# Nanobody variants against a Deinococcus DUF7669 protein

The nanobody covered a mostly helical surface of a DUF7669 domain-containing protein from an unclassified Deinococcus. On this face, aliphatic side chains lay among acidic and polar ones, with loops contributing the rest of the site.

Target sequence: MTYRDEILDVVRDLVRDRPTRQFTLAEVIVEMQERGSACKIPTINTYVSSMMCVNAPRHRRKQYADFERVGPGQYRLL

Starting nanobody (VHH): EVQLVESGGGLVQPGRSLTLSCAASGFTFSRVLMTWYRQAPGKQRELVAFIFRDATIYADSVKGRFTISRDNAKNSIYLQMNSLRPEDTALYYCAAIGRSAPGSLGYIEYWGQGTQVTVSS

Predicted structure:
């Protein structure tokens, strides 16, 4: 299981009952730590805010179309 | 009862430094993610920095100039702000994010009242 897969599992659980499908980076970090993930907090930040985010700033690496940033530290599952 | 009290704001000239403090009570400090936000007039609230356990993360706009830190003995976090610019002018808020209940996927945010930082010539 990759770190992206772990993050997606957490996000899907977080938003399961949320009509907006929105979550925060803080929620992902806290939840992954509570699950005992080996993924370090700076790595979670890079994945959620950049690599997995379609509208991350142009100077950031993007690889996946998992999330959309909708506010400061706030994202929506696509 | 959870309480967050910010202090240390003020009026300073560009290029100067300020330290903001946030004193926390009513929760287990080590298991909560602590955050500094700011909001300038007419703008959306902006994430500045957060700290969780030993990890810190900063907004690109403040990286290298601001440092968040934690003192568990005093149940406090701090924001050291160096090389202040007029665009740092804002109301700065301390926030704590934690679970609503053990084993729950519900999260609660607690907010302080804010402390004003004004950077002007």

Residues are numbered sequentially along each chain, not by an antibody scheme. All structures and changes in binding were computed, and none was measured.

In the starting complex, binder Leu33 in CDR1, Phe50 and Phe52 in CDR2, and Ile97 in CDR3 covered a hydrophobic patch formed by target Leu25, Ala26, Ile29, Val30 and Ile41. Binder Arg31, Asp60 and Arg99 made salt bridges with target Glu34, Arg60 and Glu31, respectively. Each variant was built on the working design, meaning the best one up to that point.

## Y107F

In terms of predicted binding, Y107F was an improvement over the starting design. In CDR3, Tyr107 had rested against target Leu14, Glu27 and Val30 and hydrogen-bonded to Glu31. Phenylalanine kept the packing without those bonds, suggesting that the ring mattered more than the hydroxyl. Binder Phe50 also reached target Ile41, and binder Arg99 traded packing against target Glu34 for a salt bridge. This variant became the working design.

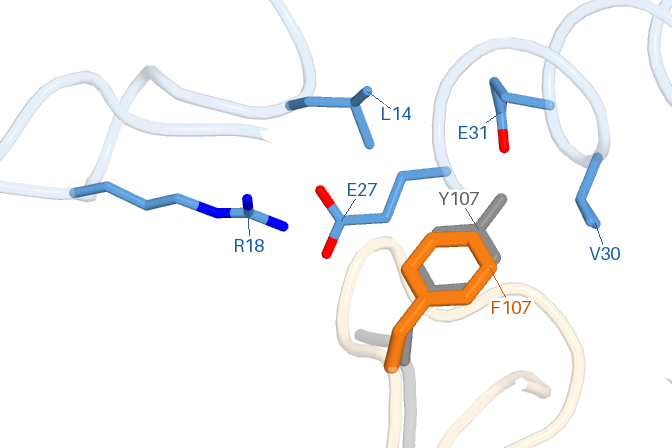
Y107F, with the old side chain in gray, the new one in orange, and target Leu14, Arg18, Glu27, Val30 and Glu31 in blue. The close-ups each come from a single predicted structure, whose polar contacts are dashed; the text counts only contacts that most of the models share.

## F50N

With F50N in place, the binder was predicted to underperform the working design. Phe50 had touched target Leu25, Ile29 and Ile41, whereas the variant could not be placed reliably on the target. A small polar amide was probably a poor partner for these aliphatic residues.

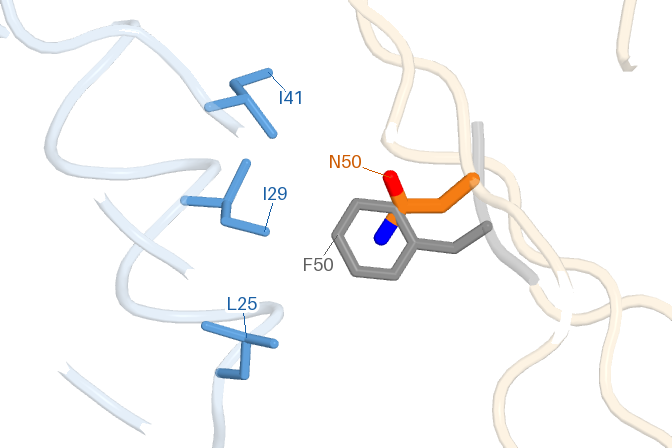
F50N beside target Leu25, Ile29 and Ile41.

## L33I, I57L and L105P

Owing to L33I, I57L and L105P, the modelled complex weakened. Binder Ile33 preserved the contacts with target Ala26, Ile29 and Val30. In CDR2, Leu57 held target Asn45 but let go of Ile41 and Pro42. In CDR3, Pro105 lost the leucine's packing against target Asp13 and its backbone hydrogen bond to Arg18. Proline may have constrained the loop, though no replacement was tested separately.

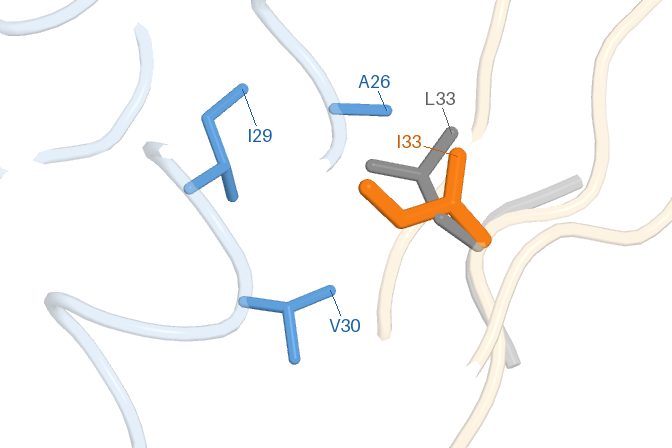
L33I with target Ala26, Ile29 and Val30.

## I57E and L105F

By the model's reckoning, the variant carrying I57E and L105F was a weaker binder than the working design. Binder Glu57 gained a hydrogen bond to target Asn45 but gave up Ile41 and Pro42, while binder Phe105 spread from target Asp13 onto Leu14 and Glu31. Elsewhere, binder Leu33 lost target Ile29, and binder Phe50 lost target Leu25. The new contacts apparently did not repay the losses on the hydrophobic patch.

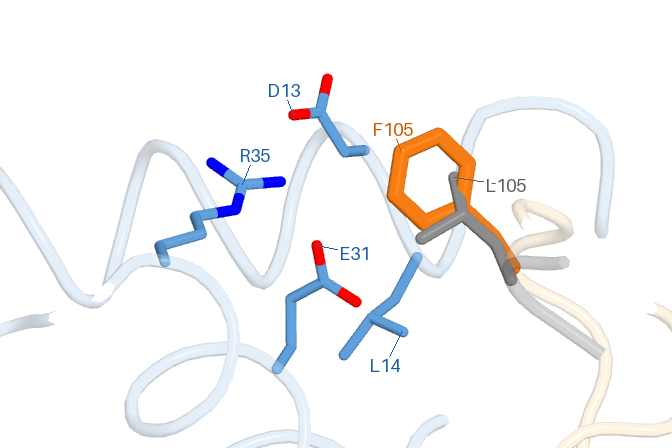
L105F near target Asp13, Leu14, Glu31 and Arg35.

## F52W, R99K and L105D

F52W, R99K and L105D gave a binder expected to be on par with the working design. Binder Trp52 still covered target Val30, Gln33 and Ile41 and added a hydrogen bond to Gln33. In CDR3, Lys99 kept the salt bridge to target Glu31 and lay against Val30 and Glu34, no longer bridging to the latter. Binder Asp105 exchanged target Asp13 and Arg18 for a salt bridge with Arg16, and binder Phe50 slipped off target Ile41. Gains and losses may have cancelled, and the variant was not adopted.

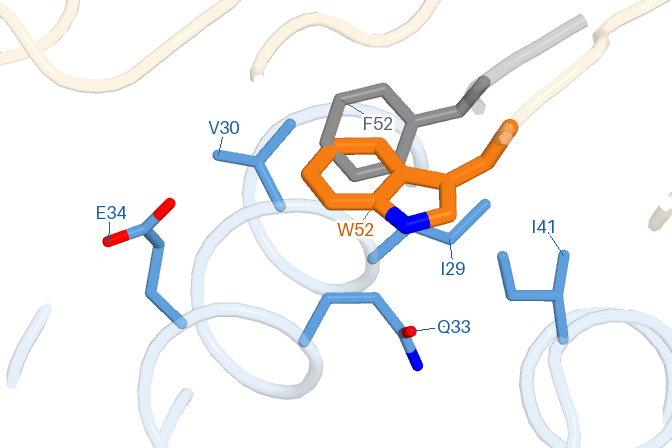
F52W among target Ile29, Val30, Gln33, Glu34 and Ile41.

## F107R

F107R yielded a looser binder in the prediction. The ring of binder Phe107 had lain across target Leu14, Glu27 and Val30, and with arginine no dependable arrangement emerged. Despite the nearby target glutamates, this site seemed to prefer a nonpolar ring to a positive charge.

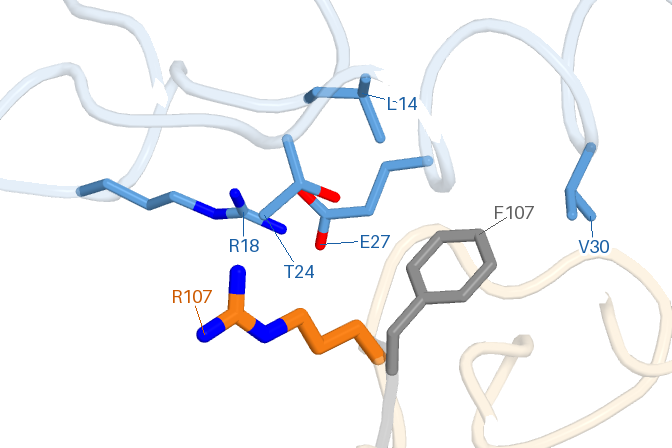
F107R with target Leu14, Arg18, Thr24, Glu27 and Val30.

## F50P, R99A and E109S

For predicted binding, F50P, R99A and E109S were a large step backward from the working design. They removed the ring that covered target Leu25, Ile29 and Ile41, the charge that paired with target Glu31 and Glu34, and a CDR3 glutamate that only grazed target Thr24. The variant's placement was uncertain. The first two losses seemed the likelier causes, but could not be separated.

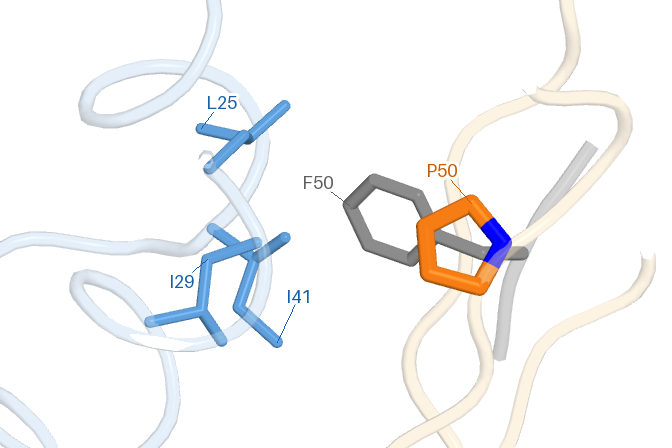
F50P alongside target Leu25, Ile29 and Ile41.

## F52S, I57L and F107Y

With F52S, I57L and F107Y in place, the binder was computed to fall far short of the working design. Its new contacts could not be assigned with confidence. Serine removed the ring that had covered target Val30, Gln33 and Ile41, leucine reshaped the side chain facing target Ile41, Pro42 and Asn45, and tyrosine reversed the earlier favorable replacement. All three may have contributed.

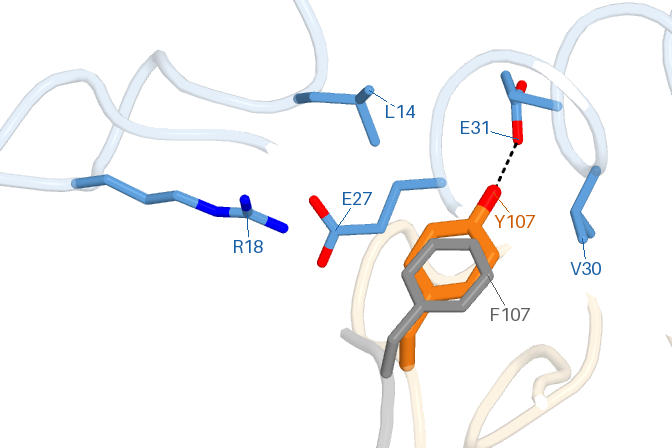
F107Y near target Leu14, Arg18, Glu27, Val30 and Glu31.

## F52V

Owing to F52V alone, the predicted complex weakened. Binder Phe52 had spanned target Val30, Gln33 and Ile41, and the valine variant had no well-defined position on the target. Hydrophobicity alone therefore seemed insufficient here, probably because valine lacks the ring's reach.

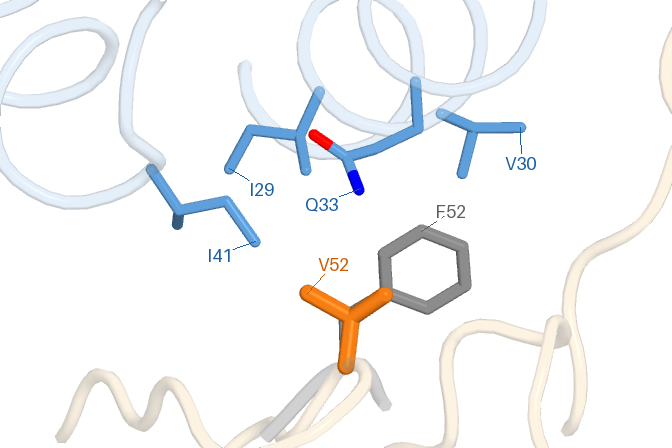
F52V facing target Ile29, Val30, Gln33 and Ile41.

## L33M

The model rated the L33M variant about as good a binder as the working design. Methionine retained the leucine's contacts with target Ala26 and Ile29 but lost Val30. This CDR1 position appeared to tolerate another nonpolar chain of similar size. The working design kept leucine.

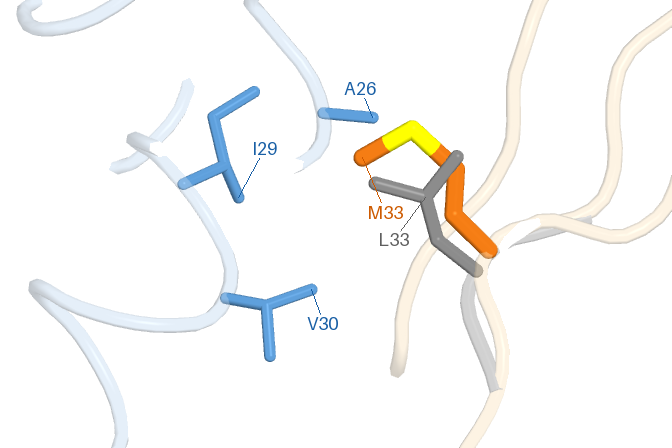
L33M next to target Ala26, Ile29 and Val30.

## R31P

R31P left predicted binding roughly level with the working design. By this stage, Arg31 in CDR1 only brushed target Glu34, and proline made no lasting contact. There was probably little to lose, and the replacement was not carried forward.

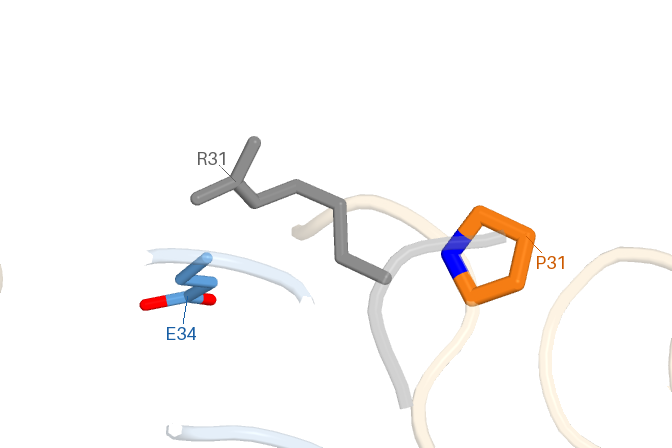
R31P with target Glu34.

## R99K

R99K, applied by itself, yielded a binder predicted to be tighter. Like arginine, binder Lys99 formed salt bridges with target Glu31 and Glu34, but it also packed against Val30 and Glu34. The backbone of binder Gly103 gained a hydrogen bond to target Glu34, although binder Phe50 and Ile57 both lost target Ile41.

Lysine seemed to fit this border between acidic and nonpolar surface better, and it entered the working design. The result also suggested that F52W, L105D or both had masked its benefit earlier.

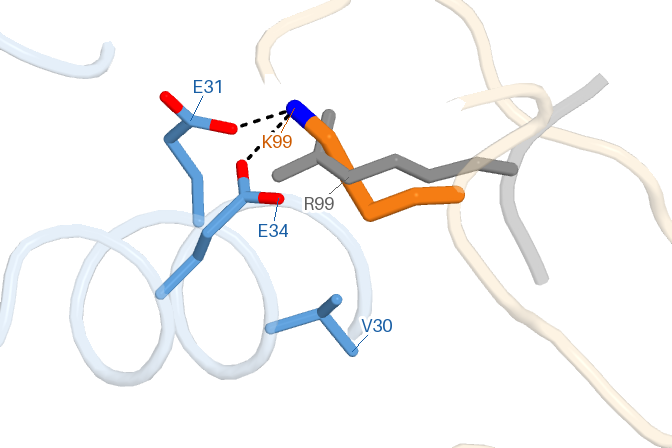
R99K beside target Val30, Glu31 and Glu34.

## I57Q and L105H

In terms of computed binding, I57Q with L105H was a step backward from the working design. Binder Gln57 stayed against target Pro42 and replaced packing on Asn45 with a hydrogen bond. Binder His105 lost the leucine's contact with target Asp13 and found no stable substitute. As with I57E, a hydrogen bond to target Asn45 apparently did not make up for lost packing, though neither replacement was isolated.

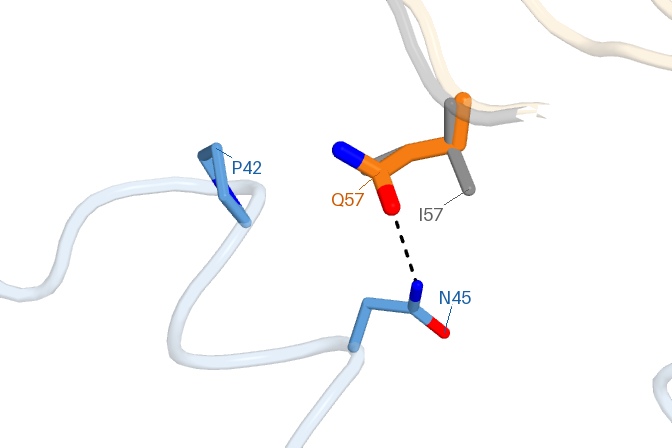
I57Q near target Pro42 and Asn45.

## A55I and P102K

With A55I and P102K, the binder underperformed the working design in the model. In CDR2, Ile55 extended the alanine's contact with target Ile41 to Pro42, and binder Phe50 regained target Ile41. Position 102 in CDR3 only skimmed target Glu34, both before and after. The contacts did not explain the decline.

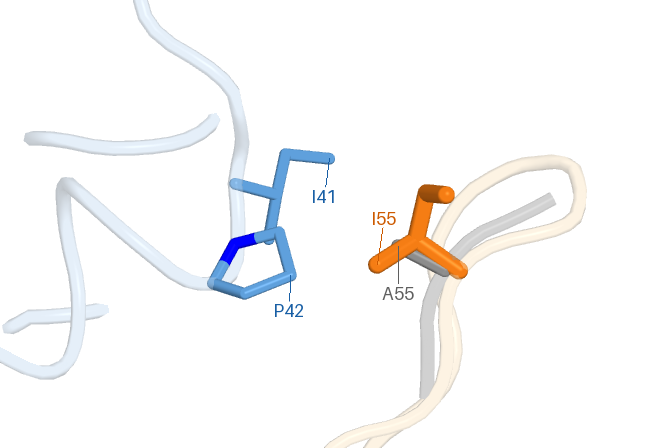
A55I against target Ile41 and Pro42.

## F50I and I97L

Owing to F50I and I97L, the modelled complex strengthened greatly. Binder Ile50 barely reached target Leu25, where phenylalanine had packed against Leu25 and Ile29. Binder Leu97 kept target Ala26 and added Glu27. The binder's framework residues Arg45 and Leu47 now met target Pro72, and binder Ile57 shifted from target Pro42 to Ile41.

The pair may have let the nanobody settle differently and bring its framework against a target loop. Neither could be credited alone, and both were carried forward.

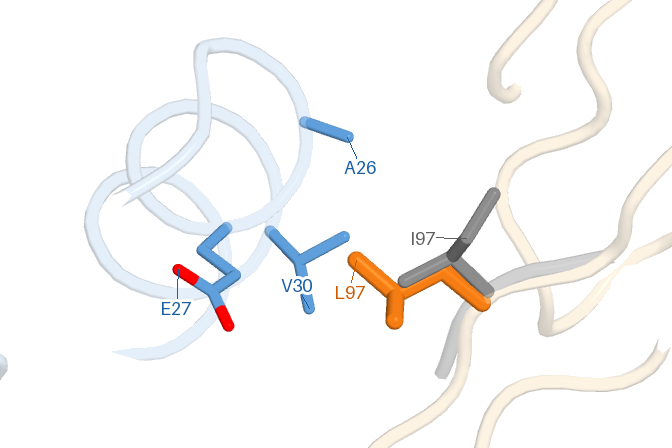
I97L with target Ala26, Glu27 and Val30.

## V32F, D54G and G106K

By the model's reckoning, the variant with V32F, D54G and G106K was a stronger binder than the working design. These positions, in CDR1, CDR2 and CDR3 respectively, had no persistent contact with the target before or after, and binder Arg53 lost its hydrogen bond to target Gln33. The contacts thus left the gain unexplained, though loop shape or added positive charge near an acidic surface might have played a part. All three joined the working design.

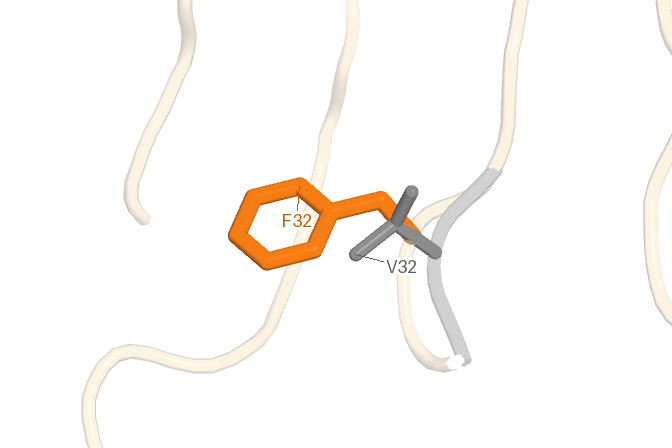
V32F, with no target residue close enough to be drawn.

## L33F and F52Y

L33F and F52Y gave a binder expected to be poorer than the working design. Binder Phe33 touched target Ala26, Ile29 and Val30, as leucine had. Binder Tyr52 kept target Ile29, Val30 and Gln33 but lost Ile41, and binder Leu47 came away from target Pro72. Extra bulk at either position may have disturbed the fit.

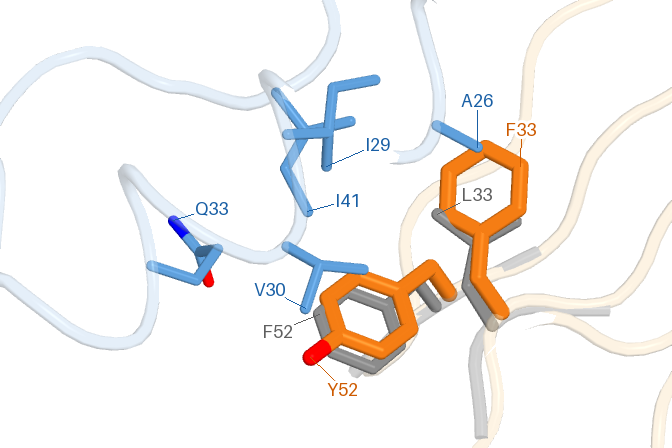
F52Y and L33F over target Ala26, Ile29, Val30, Gln33 and Ile41.

## L33K and R53N

L33K and R53N yielded a binder predicted to be far looser. Binder Leu33 had covered target Ala26, Ile29 and Val30, and Arg53 in CDR2 had leaned on target Gln33. No trustworthy placement was found for the variant. A charge on the hydrophobic patch was a plausible cause, although R53N could have shared in the loss.

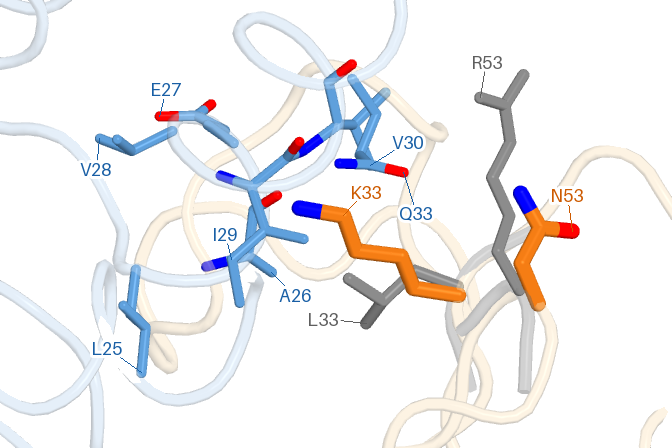
L33K and R53N laid onto the earlier design's pose, near target residues including Ala26, Ile29, Val30 and Gln33.

## The best design and what the target favored

The best design carried V32F, F50I, D54G, I97L, R99K, G106K and Y107F. It was predicted to bind far better than the start, and its interface was modelled with confidence.

Final sequence: EVQLVESGGGLVQPGRSLTLSCAASGFTFSRFLMTWYRQAPGKQRELVAIIFRGATIYADSVKGRFTISRDNAKNSIYLQMNSLRPEDTALYYCAALGKSAPGSLKFIEYWGQGTQVTVSS

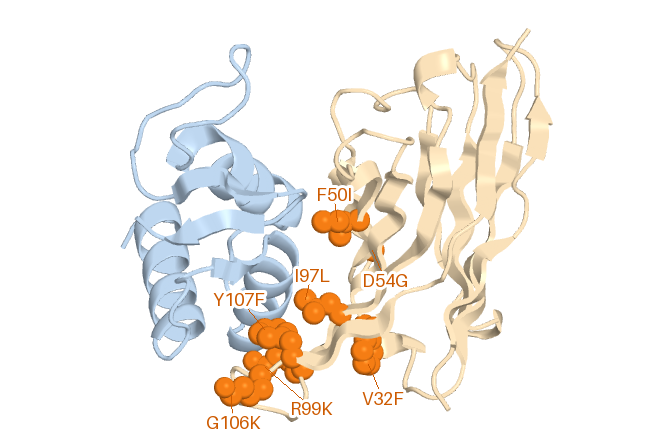
The whole final complex, with the target in pale blue, the binder in pale orange and the side chains that differ from the start as orange spheres.

The predictions favored nonpolar cover for the target's helical face. On the binder, that meant leucine or methionine at 33, phenylalanine at 52 and 107, and Ile50 paired with Leu97. Around this core, binder Lys99 paired with target Glu31 and Glu34, binder Asp60 met target His59 and Arg60, and binder Arg45 and Leu47 rested on target Pro72. Binder Ile57 and Leu105 seemed worth keeping, although they were only ever replaced in combinations.

The predictions argued against asparagine at binder position 50, a short side chain at 52 and arginine at 107. Less directly, they disfavored a charge at 33, proline at 50 or 105, and enlarging 33 and 52 together. Across the series, well-fitted hydrophobic packing with positive charge placed at the target's glutamates was a better guide to predicted binding than added hydrogen bonds.